# Designing an antibody Fv against the SirP carrier domain

The target is the carrier domain of the nonribosomal peptide synthetase SirP from Leptosphaeria maculans.

Target sequence: PIEGTTERIIQEIWKDLIPELGEVSALDNFLQIGGHSLLQARLTRQLGMALGNRIPLRIVIQNPVLRDLALAIDKHI

Starting Fv, numbered sequentially along each chain: VH: QITLKESGPTLVKPTQTLTLTCTFSGFSVPTTYDIDSWIRQPPGKALEWLALIDFNDLKRNNPSLKSRLTVTKDTSKNQVVLTMTNMDPVDTATYYCARVELEDDRVYWGQGTLVTVSS VL: DIQMTQSPSSLSTSVGDRVTITCRASQGIKKWLAWYQQKPGKAPKLLIYEATSLESGVASRFSGSGSGTDFTFTISSLQPEDVATYFCQQDYKFPFTFGQGTKLEIK

Backbone model:
């Protein structure tokens, strides 16, 4: 289940980036549900815009699971 | 910034295997987060995406050619290699390699190499 | 596969004129469209990514607009060095696909 603001932002961006994406769980892995590294670069830019904070690409690449990414982002900020 | 150069044979006979090498040089080589692609353009026709390989060795091939294509990457040599089996005259095209540097969204292309397939 | 259809296939116009080229996707691709310029004997050069964003080092007379299925590329004031073939490309869904191109000439 999606919990909190950062997870919801990630969920919304994932749905925008991945064609025909269905329901998203906080435990889903971006690379296993249709994501790839070009989309990780896009995700990074959209996260920066949505959060008002620049997010290093490294954080997105190192954390493909939605909840893990949300935690890493919250810690970085 | 970086320069890409395709190398390999310019004339190939039908049924032979084509091997093309893309060699990277310049200020930012090697890069940390990149995607390398092979694209071809038959004379007078649209570009066609062939394959890609990223910094984690993840690969995608164009489904229409998938069994014929192999892409590999050797970061110690700054090279990406395309192998394409069972060449046919319809495969005559200019073959390009390209790199996307994901951290700064820069896209670089090689100048291309014409490969002619004929008997 | 997502088909990209460009219009017109060729265009001849005068220096200083405004040039408009359109691209239509066979299904929705949101904003994930790029515009390339290709001169004879040369590799394509990226001009615009994400439908509207100008690539670094590209002249401001080039612009793009649109989303979904209908996209437009514009040169505000044609220069002699803009003679080329222009292609759209979708990078939303594999396999990435290109339009057939629009050949731009100066009359």
């Amino acid at each position: 289940p999606i919990e909190g603001t950062t997870e919801r932002i990630i969920q919304e961006i994932w749905k925008d980036l991945i064609p025909e994406l269905g329901e998203v769980s906080a435990l889903d892995n971006f690379l296993q549900i249709g994501g790839h590294s070009l989309l990780q670069a896009r995700l990074t830019r959209q996260l920066g815009m949505a959060l008002g904070n620049r997010i290093p690409l490294r954080i997105v690449i190192q954390n493909p699971v939605l909840r893990d990414l949300a935690l890493a982002i919250d810690k970085h900020i | 910034q970086i320069t890409l150069k395709e190398s390999g044979p310019t004339l190939v006979k039908p049924t032979q295997t084509l091997t093309l090498t893309c060699t990277f040089s310049g200020f930012s080589v090697p890069t940390t987060y990149d995607i390398d692609s092979w694209i071809r353009q038959p004379p007078g026709k649209a570009l066609e995406w062939l394959a890609l390989i990223d910094f984690n060795d993840l690969k995608r091939n164009n489904p229409s050619l998938k069994s014929r294509l192999t892409v590999t990457k050797d970061t110690s040599k700054n090279q990406v290699v395309l192998t394409m089996t069972n060449m046919d005259p319809v495969d005559t095209a200019t073959y390009y390699c390209a790199r996307v540097e994901l951290e700064d969204d820069r896209v670089y292309w090689g100048q291309g190499t014409l490969v002619t397939v004929s008997s | 596969d997502i088909q990209m259809t460009q219009s017109p296939s060729s265009l001849s116009t005068s220096v200083g004129d405004r040039v408009t080229i359109t691209c239509r996707a066979s299904q929705g691709i949101k904003k994930w469209l790029a515009w390339y310029q290709q001169k004879p004997g040369k590799a394509p050069k990226l001009l615009i990514y994400e439908a509207t964003s100008l690539e670094s080092g590209v002249a401001s007379r080039f612009s793009g607009s649109g989303s979904g299925t209908d996209f437009t590329f514009t040169i505000s004031s044609l220069q002699p060095e803009d003679v080329a073939t222009y292609f759209c490309q979708q990078d939303y869904k594999f396999p990435f696909t290109f339009g057939q191109g629009t050949k731009l000439e100066i009359k």

All structures and outcomes here are computed predictions, and none has been tested by experiment.

## The light-chain loops and their heavy-chain neighbours

What happens with aspartate in place of light Tyr92 and valine in place of light Phe94?

Prediction: computed binding goes down. Light Asp92 forms a salt bridge with target Arg42, but the two aromatic contacts, with target Pro19 and His36, disappear. Light Trp32 also comes away from target Leu17. One new charge pair seems too little to replace that packing, and the starting design remains the template.

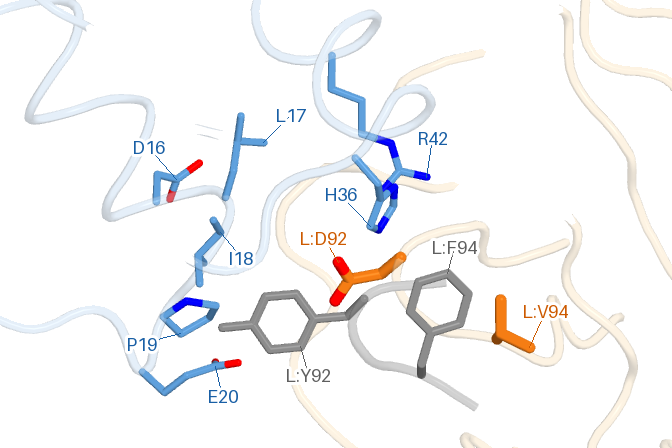
Aspartate in place of light Tyr92 and valine in place of light Phe94, old side chains gray and new orange, with target residues including Pro19, His36 and Arg42 in blue. Each close-up shows one of several predicted models, with close polar atoms joined by dashes; the text follows the consensus of the predictions, so the two can differ.

What about leucine in place of heavy Arg60 and threonine in place of light Lys30?

Prediction: computed binding drops. Light Lys30 rests against target Asp16, pairs with its charge and hydrogen bonds to its backbone. Short, neutral threonine does none of this. Heavy Arg60's faint contact with target Gly35 and His36 also goes, as does light Phe94's packing against that histidine.

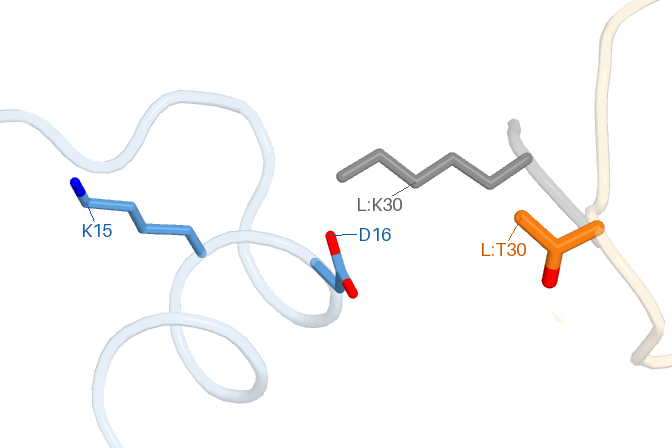
Threonine in place of light Lys30, with target Lys15 and Asp16.

How does a mutant fare with arginine in place of light Lys30 and tryptophan in place of light Tyr92?

Prediction: computed binding holds about level, so the template stays. Both substitutions preserve the original chemistry. Arginine keeps the salt bridge and backbone hydrogen bond to target Asp16, and tryptophan still covers target Pro19. It also reaches target Leu17, but light Trp32 loses that same contact.

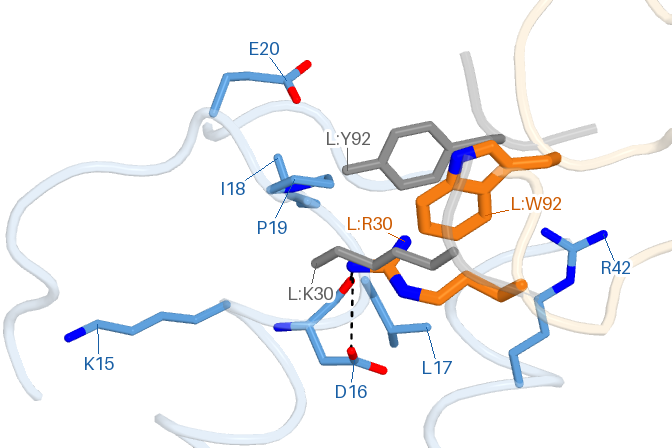
Tryptophan in place of light Tyr92 and arginine in place of light Lys30, with target Asp16, Leu17 and Pro19.

What follows from tyrosine in place of heavy Glu103 and tyrosine in place of light Trp32?

Prediction: this pair lowers computed binding. Light Tyr32 stays against target Arg42 and adds a hydrogen bond to target Gln46, but its smaller ring no longer covers target Leu17. Heavy Tyr103 only grazes target Leu57, where the glutamate packs properly. Thinner coverage of the two leucines may be the cost.

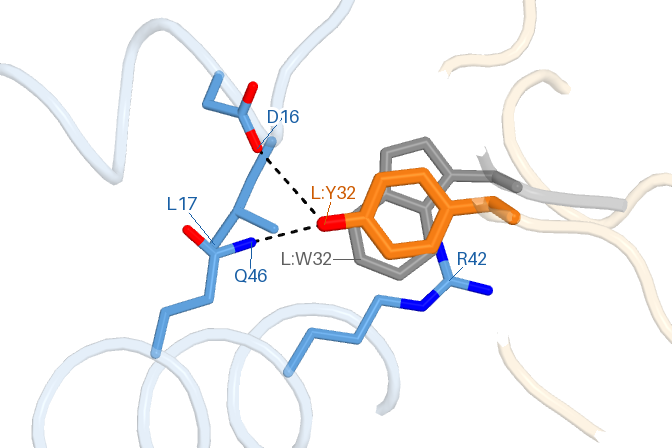
Tyrosine in place of light Trp32, with target Leu17, Arg42 and Gln46.

## Around the target's Leu38 helix

What does valine in place of heavy Ile35 do, together with valine in place of light Ile29?

Prediction: computed binding goes up, and this mutant becomes the template. Heavy Val35, one carbon smaller, keeps target Leu38 and releases target Ser37. Heavy Val100 now meets that leucine too, while heavy Glu103 leaves target Leu57. Light position 29 has no lasting target contact in either form. A snugger fit around the leucine at target position 38 is plausible, though either substitution could be responsible.

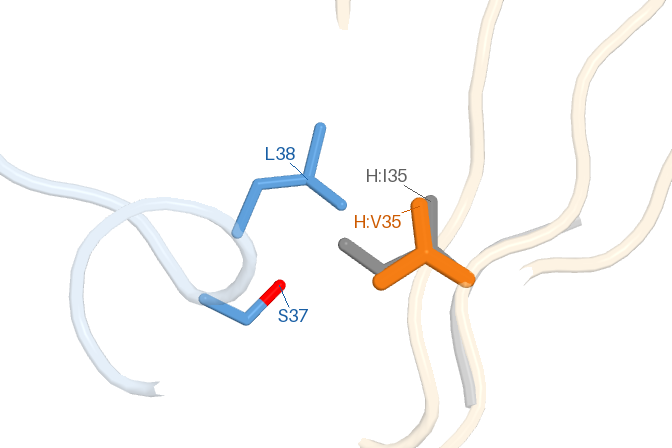
Valine in place of heavy Ile35, with target Ser37 and Leu38.

What if the template takes valine in place of heavy Leu102 and aspartate in place of light Trp32?

Prediction: computed binding falls steeply. In the template, heavy Leu102 lies against target Ser37, Leu38 and Ala41, and light Trp32 spans target Leu17 and Arg42. The mutant cannot be placed reliably on the target, so its contacts are unknown. Shrinking both side chains probably removes too much nonpolar surface.

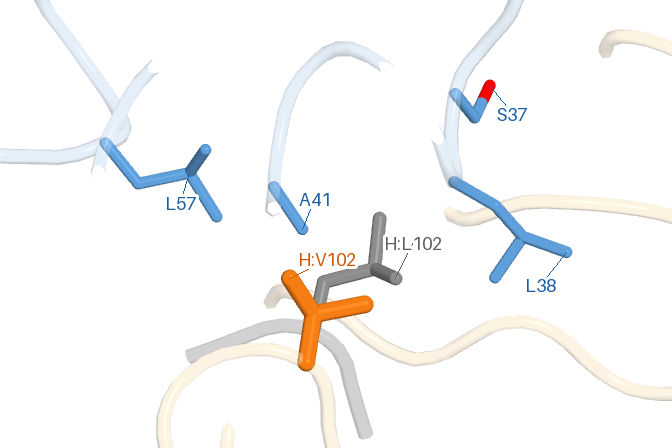
Valine in place of heavy Leu102, with target Ser37, Leu38, Ala41 and Leu57.

How about leucine in place of heavy Val100 and serine in place of light Lys30?

Prediction: computed binding declines. Despite its extra bulk, heavy Leu100 only brushes target Leu38, suggesting that shape matters here. Light Ser30 hydrogen bonds to target Asp16 but lacks the lysine's salt bridge and its bond, in this template, to the backbone of target Lys15. Light Lys93 also loses its salt bridge with target Glu20, although heavy Glu103 regains target Leu57.

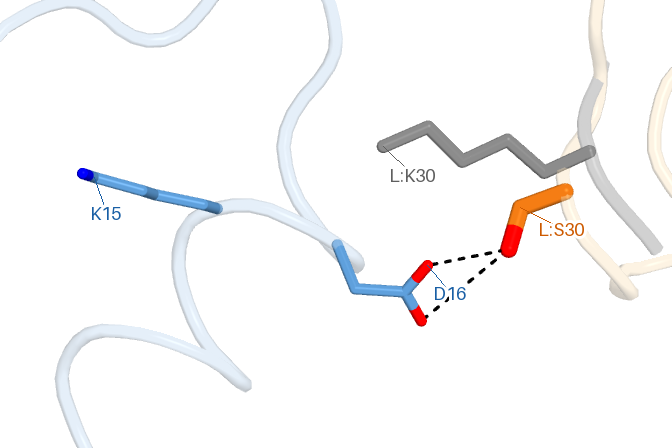
Serine in place of light Lys30, with target Lys15 and Asp16.

## The flanks, at target Pro19 and Leu57

What comes of leucine in place of light Lys93 and glycine in place of light Phe94?

Prediction: the result is lower computed binding. Lysine does two jobs, laying its carbon chain on target Pro19 and pairing its charge with target Glu20. Leucine hardly reaches the proline and has no charge, while glycine has no side chain to offer target His36. Heavy Glu103 returns to target Leu57, but heavy Val100 slips off target Leu38.

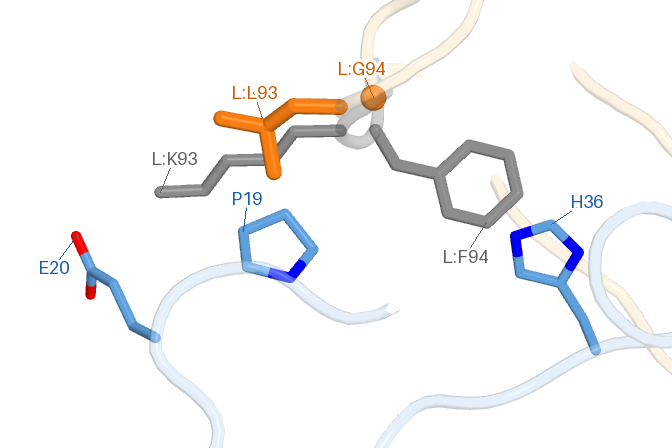
Leucine in place of light Lys93 and glycine in place of light Phe94, with target Pro19, Glu20 and His36.

What is the effect of methionine in place of heavy Tyr33 and valine in place of heavy Leu52?

Prediction: computed binding weakens. The tyrosine ring spans target Leu57, Arg58 and Ile61, whereas the narrower methionine misses the isoleucine. Shortening heavy Leu52 removes a marginal contact with target Leu38. Both losses of nonpolar contact may contribute.

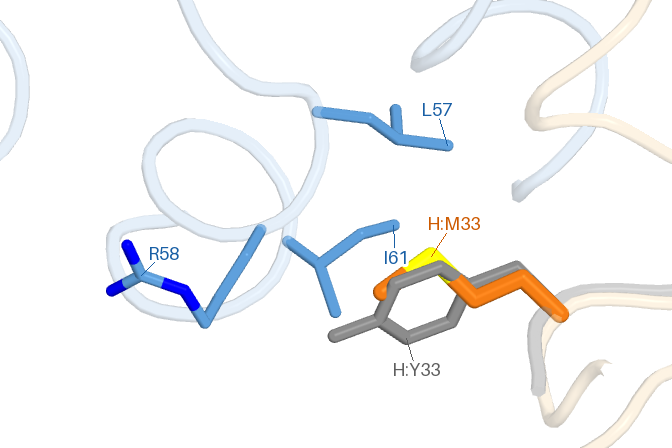
Methionine in place of heavy Tyr33, with target Leu57, Arg58 and Ile61.

## The salt bridges and the packing beside them

What happens with arginine in place of light Lys30 and tyrosine in place of light Asp91?

Prediction: computed binding goes down. Light Arg30 keeps the contacts with target Asp16, though not the bond to target Lys15. Light Tyr91 leans on target Arg42 and retains the backbone hydrogen bond, but cannot form the aspartate's salt bridge. That missing charge pair is a likely cause, although heavy Val100 also loses target Leu38. Light Glu50 gains some packing against target Arg45.

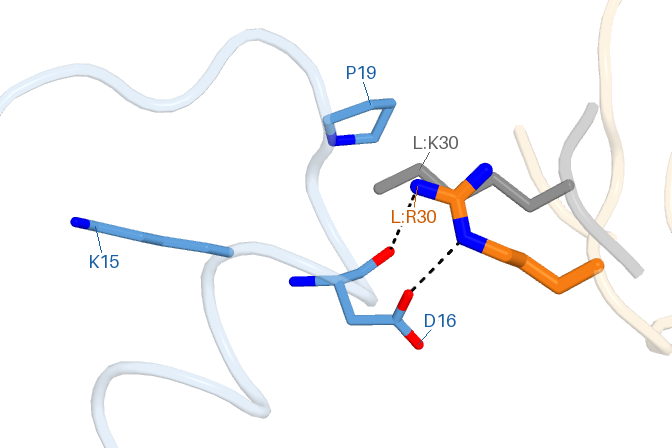
Arginine in place of light Lys30, with target Lys15, Asp16 and Pro19.

How does the template respond to leucine in place of heavy Tyr33 and glutamate in place of heavy Asp105?

Prediction: it loses computed binding. The longer heavy Glu105 keeps the salt bridge with target Arg45 and adds contact with target Ala41. Heavy Leu33 holds target Leu57 and Ile61 but misses Arg58. Like methionine, it covers only part of the tyrosine's patch, which points to a preference for the broad ring.

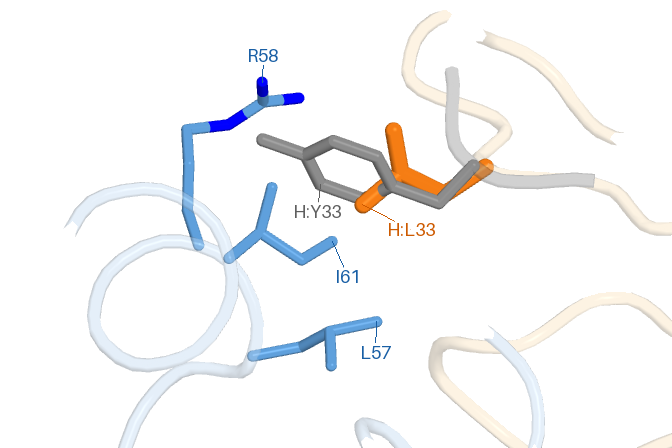
Leucine in place of heavy Tyr33, with target Leu57, Arg58 and Ile61.

What about methionine in place of heavy Val100 and serine in place of light Tyr92?

Prediction: computed binding falls. Methionine, like leucine at this position, only skims target Leu38, and heavy Leu102 loses that residue too. Light Ser92 grazes target Arg42 and leaves target Pro19, as does light Lys93. Heavy Glu103 recovers target Leu57, apparently too little to offset looser packing at two sites.

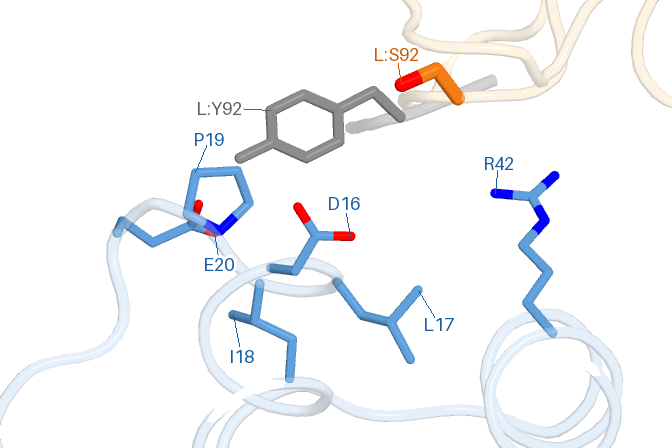
Serine in place of light Tyr92, with target Pro19 and Arg42.

What do serine in place of light Lys30 and leucine in place of light Phe96 bring?

Prediction: together they reduce computed binding. Neither smaller side chain keeps a stable target contact, so the lysine's bonds to target Lys15 and Asp16 and the ring's packing against target Leu38 all vanish. The losses extend further, as heavy Val100 leaves target Leu38 and light Lys93 leaves target Pro19.

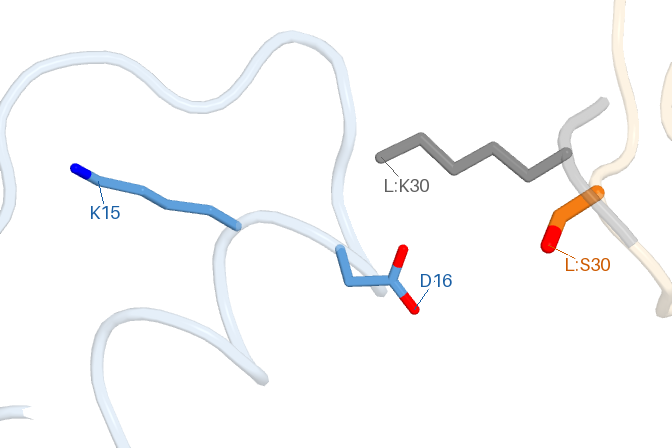
Serine in place of light Lys30, with target Lys15 and Asp16.

What changes with serine in place of light Lys31 and arginine in place of light Lys93?

Prediction: computed binding moves down. Light Arg93 preserves the salt bridge with target Glu20 but not the packing against target Pro19, so charge alone may not suffice. Light Ser31 gives up a glancing contact with target Gln46. Once again, heavy Val100 loses target Leu38 while heavy Glu103 gains target Leu57.

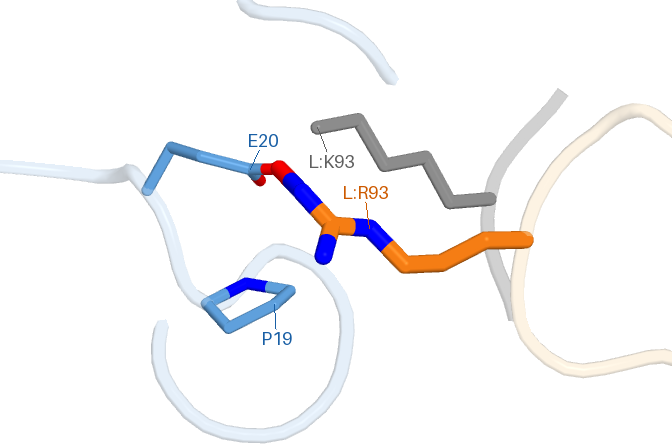
Arginine in place of light Lys93, with target Pro19 and Glu20.

## The heavy-chain rim and light position 92

What happens with histidine in place of heavy Leu58 and glutamate in place of heavy Arg106?

Prediction: computed binding rises, and both substitutions join the template. Neither original residue contacts the target consistently. Heavy His58 just brushes target Leu31, and heavy Glu106 finds no stable partner on the target. The contacts do not explain this gain.

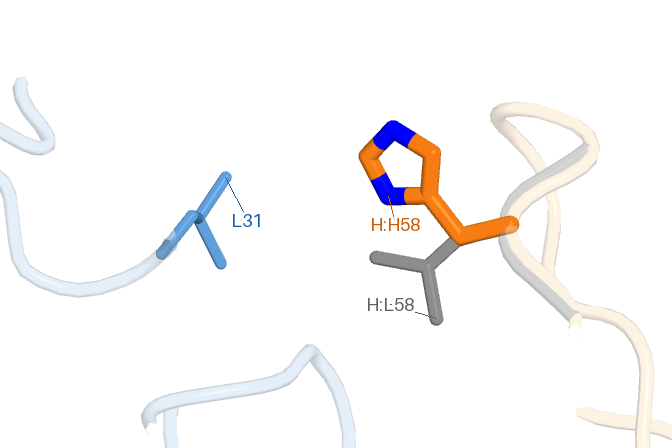
Histidine in place of heavy Leu58, with target Leu31.

How does alanine in place of heavy Asn56 fare alongside arginine in place of light Tyr92?

Prediction: computed binding is essentially unchanged, and neither substitution is kept. Light Arg92 preserves the packing against target Pro19 and donates hydrogen bonds to the backbone of target Asp16 and Leu17. Meanwhile, light Lys30 loses its bond to target Lys15. Heavy position 56 has no regular target contact before or after.

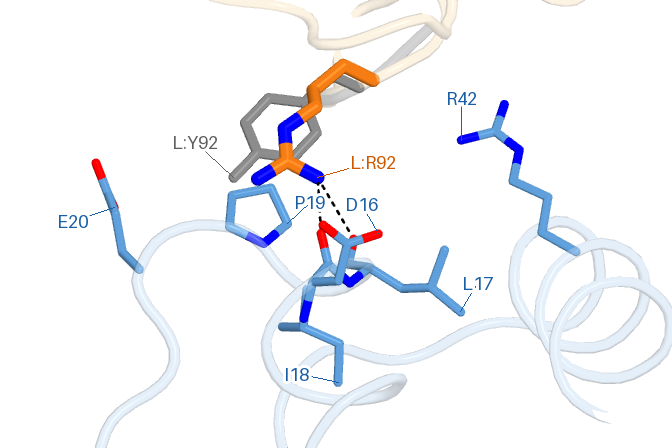
Arginine in place of light Tyr92, with target Asp16, Leu17 and Pro19.

What about threonine in place of heavy Asp34 alongside arginine in place of light Tyr92?

Prediction: computed binding goes up, and both are carried forward. Light Arg92 makes the same contacts as in the previous mutant, and light Lys30 again loses target Lys15. Heavy position 34 has no lasting target contact in either form, but heavy Glu103 regains target Leu57. The differing outcomes suggest that the arginine's partner substitution matters: heavy Thr34 may help indirectly, or heavy Ala56 may mask a benefit.

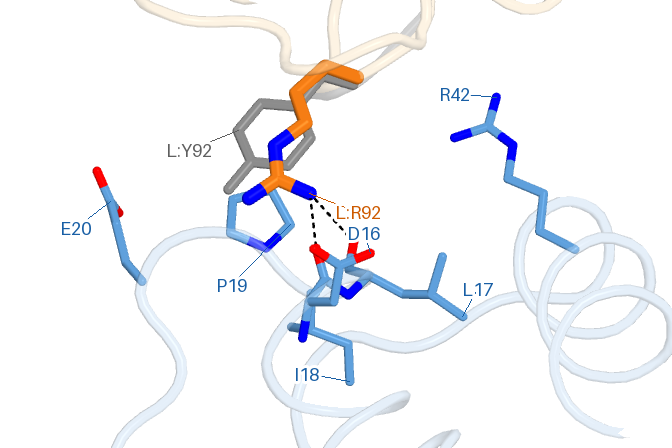
Arginine in place of light Tyr92, with target Asp16 through Glu20 and Arg42.

## The interface as a whole

This last mutant is the best design, with computed binding far above the start. It carries heavy Thr34, Val35, His58 and Glu106, plus light Val29 and Arg92, and its interface is predicted with confidence.

Final Fv: VH: QITLKESGPTLVKPTQTLTLTCTFSGFSVPTTYTVDSWIRQPPGKALEWLALIDFNDHKRNNPSLKSRLTVTKDTSKNQVVLTMTNMDPVDTATYYCARVELEDDEVYWGQGTLVTVSS VL: DIQMTQSPSSLSTSVGDRVTITCRASQGVKKWLAWYQQKPGKAPKLLIYEATSLESGVASRFSGSGSGTDFTFTISSLQPEDVATYFCQQDRKFPFTFGQGTKLEIK

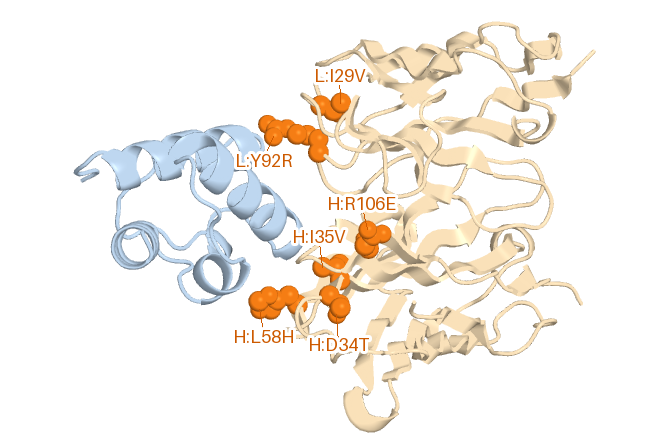
The final complex, with the target pale blue, the binder pale orange and side chains that differ from the start as orange spheres.

Because the substitutions come in pairs, preferences at single positions are inferences. The predictions favor a closely fitted nonpolar cluster around target Leu38, made of heavy Val35, Val100 and Leu102 and light Phe96. Around it they favor broad rings: heavy Tyr33 on target Leu57, Arg58 and Ile61, light Trp32 on target Leu17 and Arg42, and light Phe94 on target His36.

They also favor complementary charges. Long, positive side chains at light positions 30 and 93 meet target Asp16 and Glu20, light Asp91 meets target Arg42, and light Glu50 and heavy Asp105 share target Arg45. Light position 92 appears to accept tyrosine, tryptophan or arginine, all large enough to cover target Pro19.

The changes to avoid are shrinking those rings, removing those charges or enlarging heavy Val100, and above all cutting back heavy Leu102 and light Trp32 together. Every predicted gain keeps the main contacts and includes a substitution with no steady target contact of its own, so such positions deserve attention too.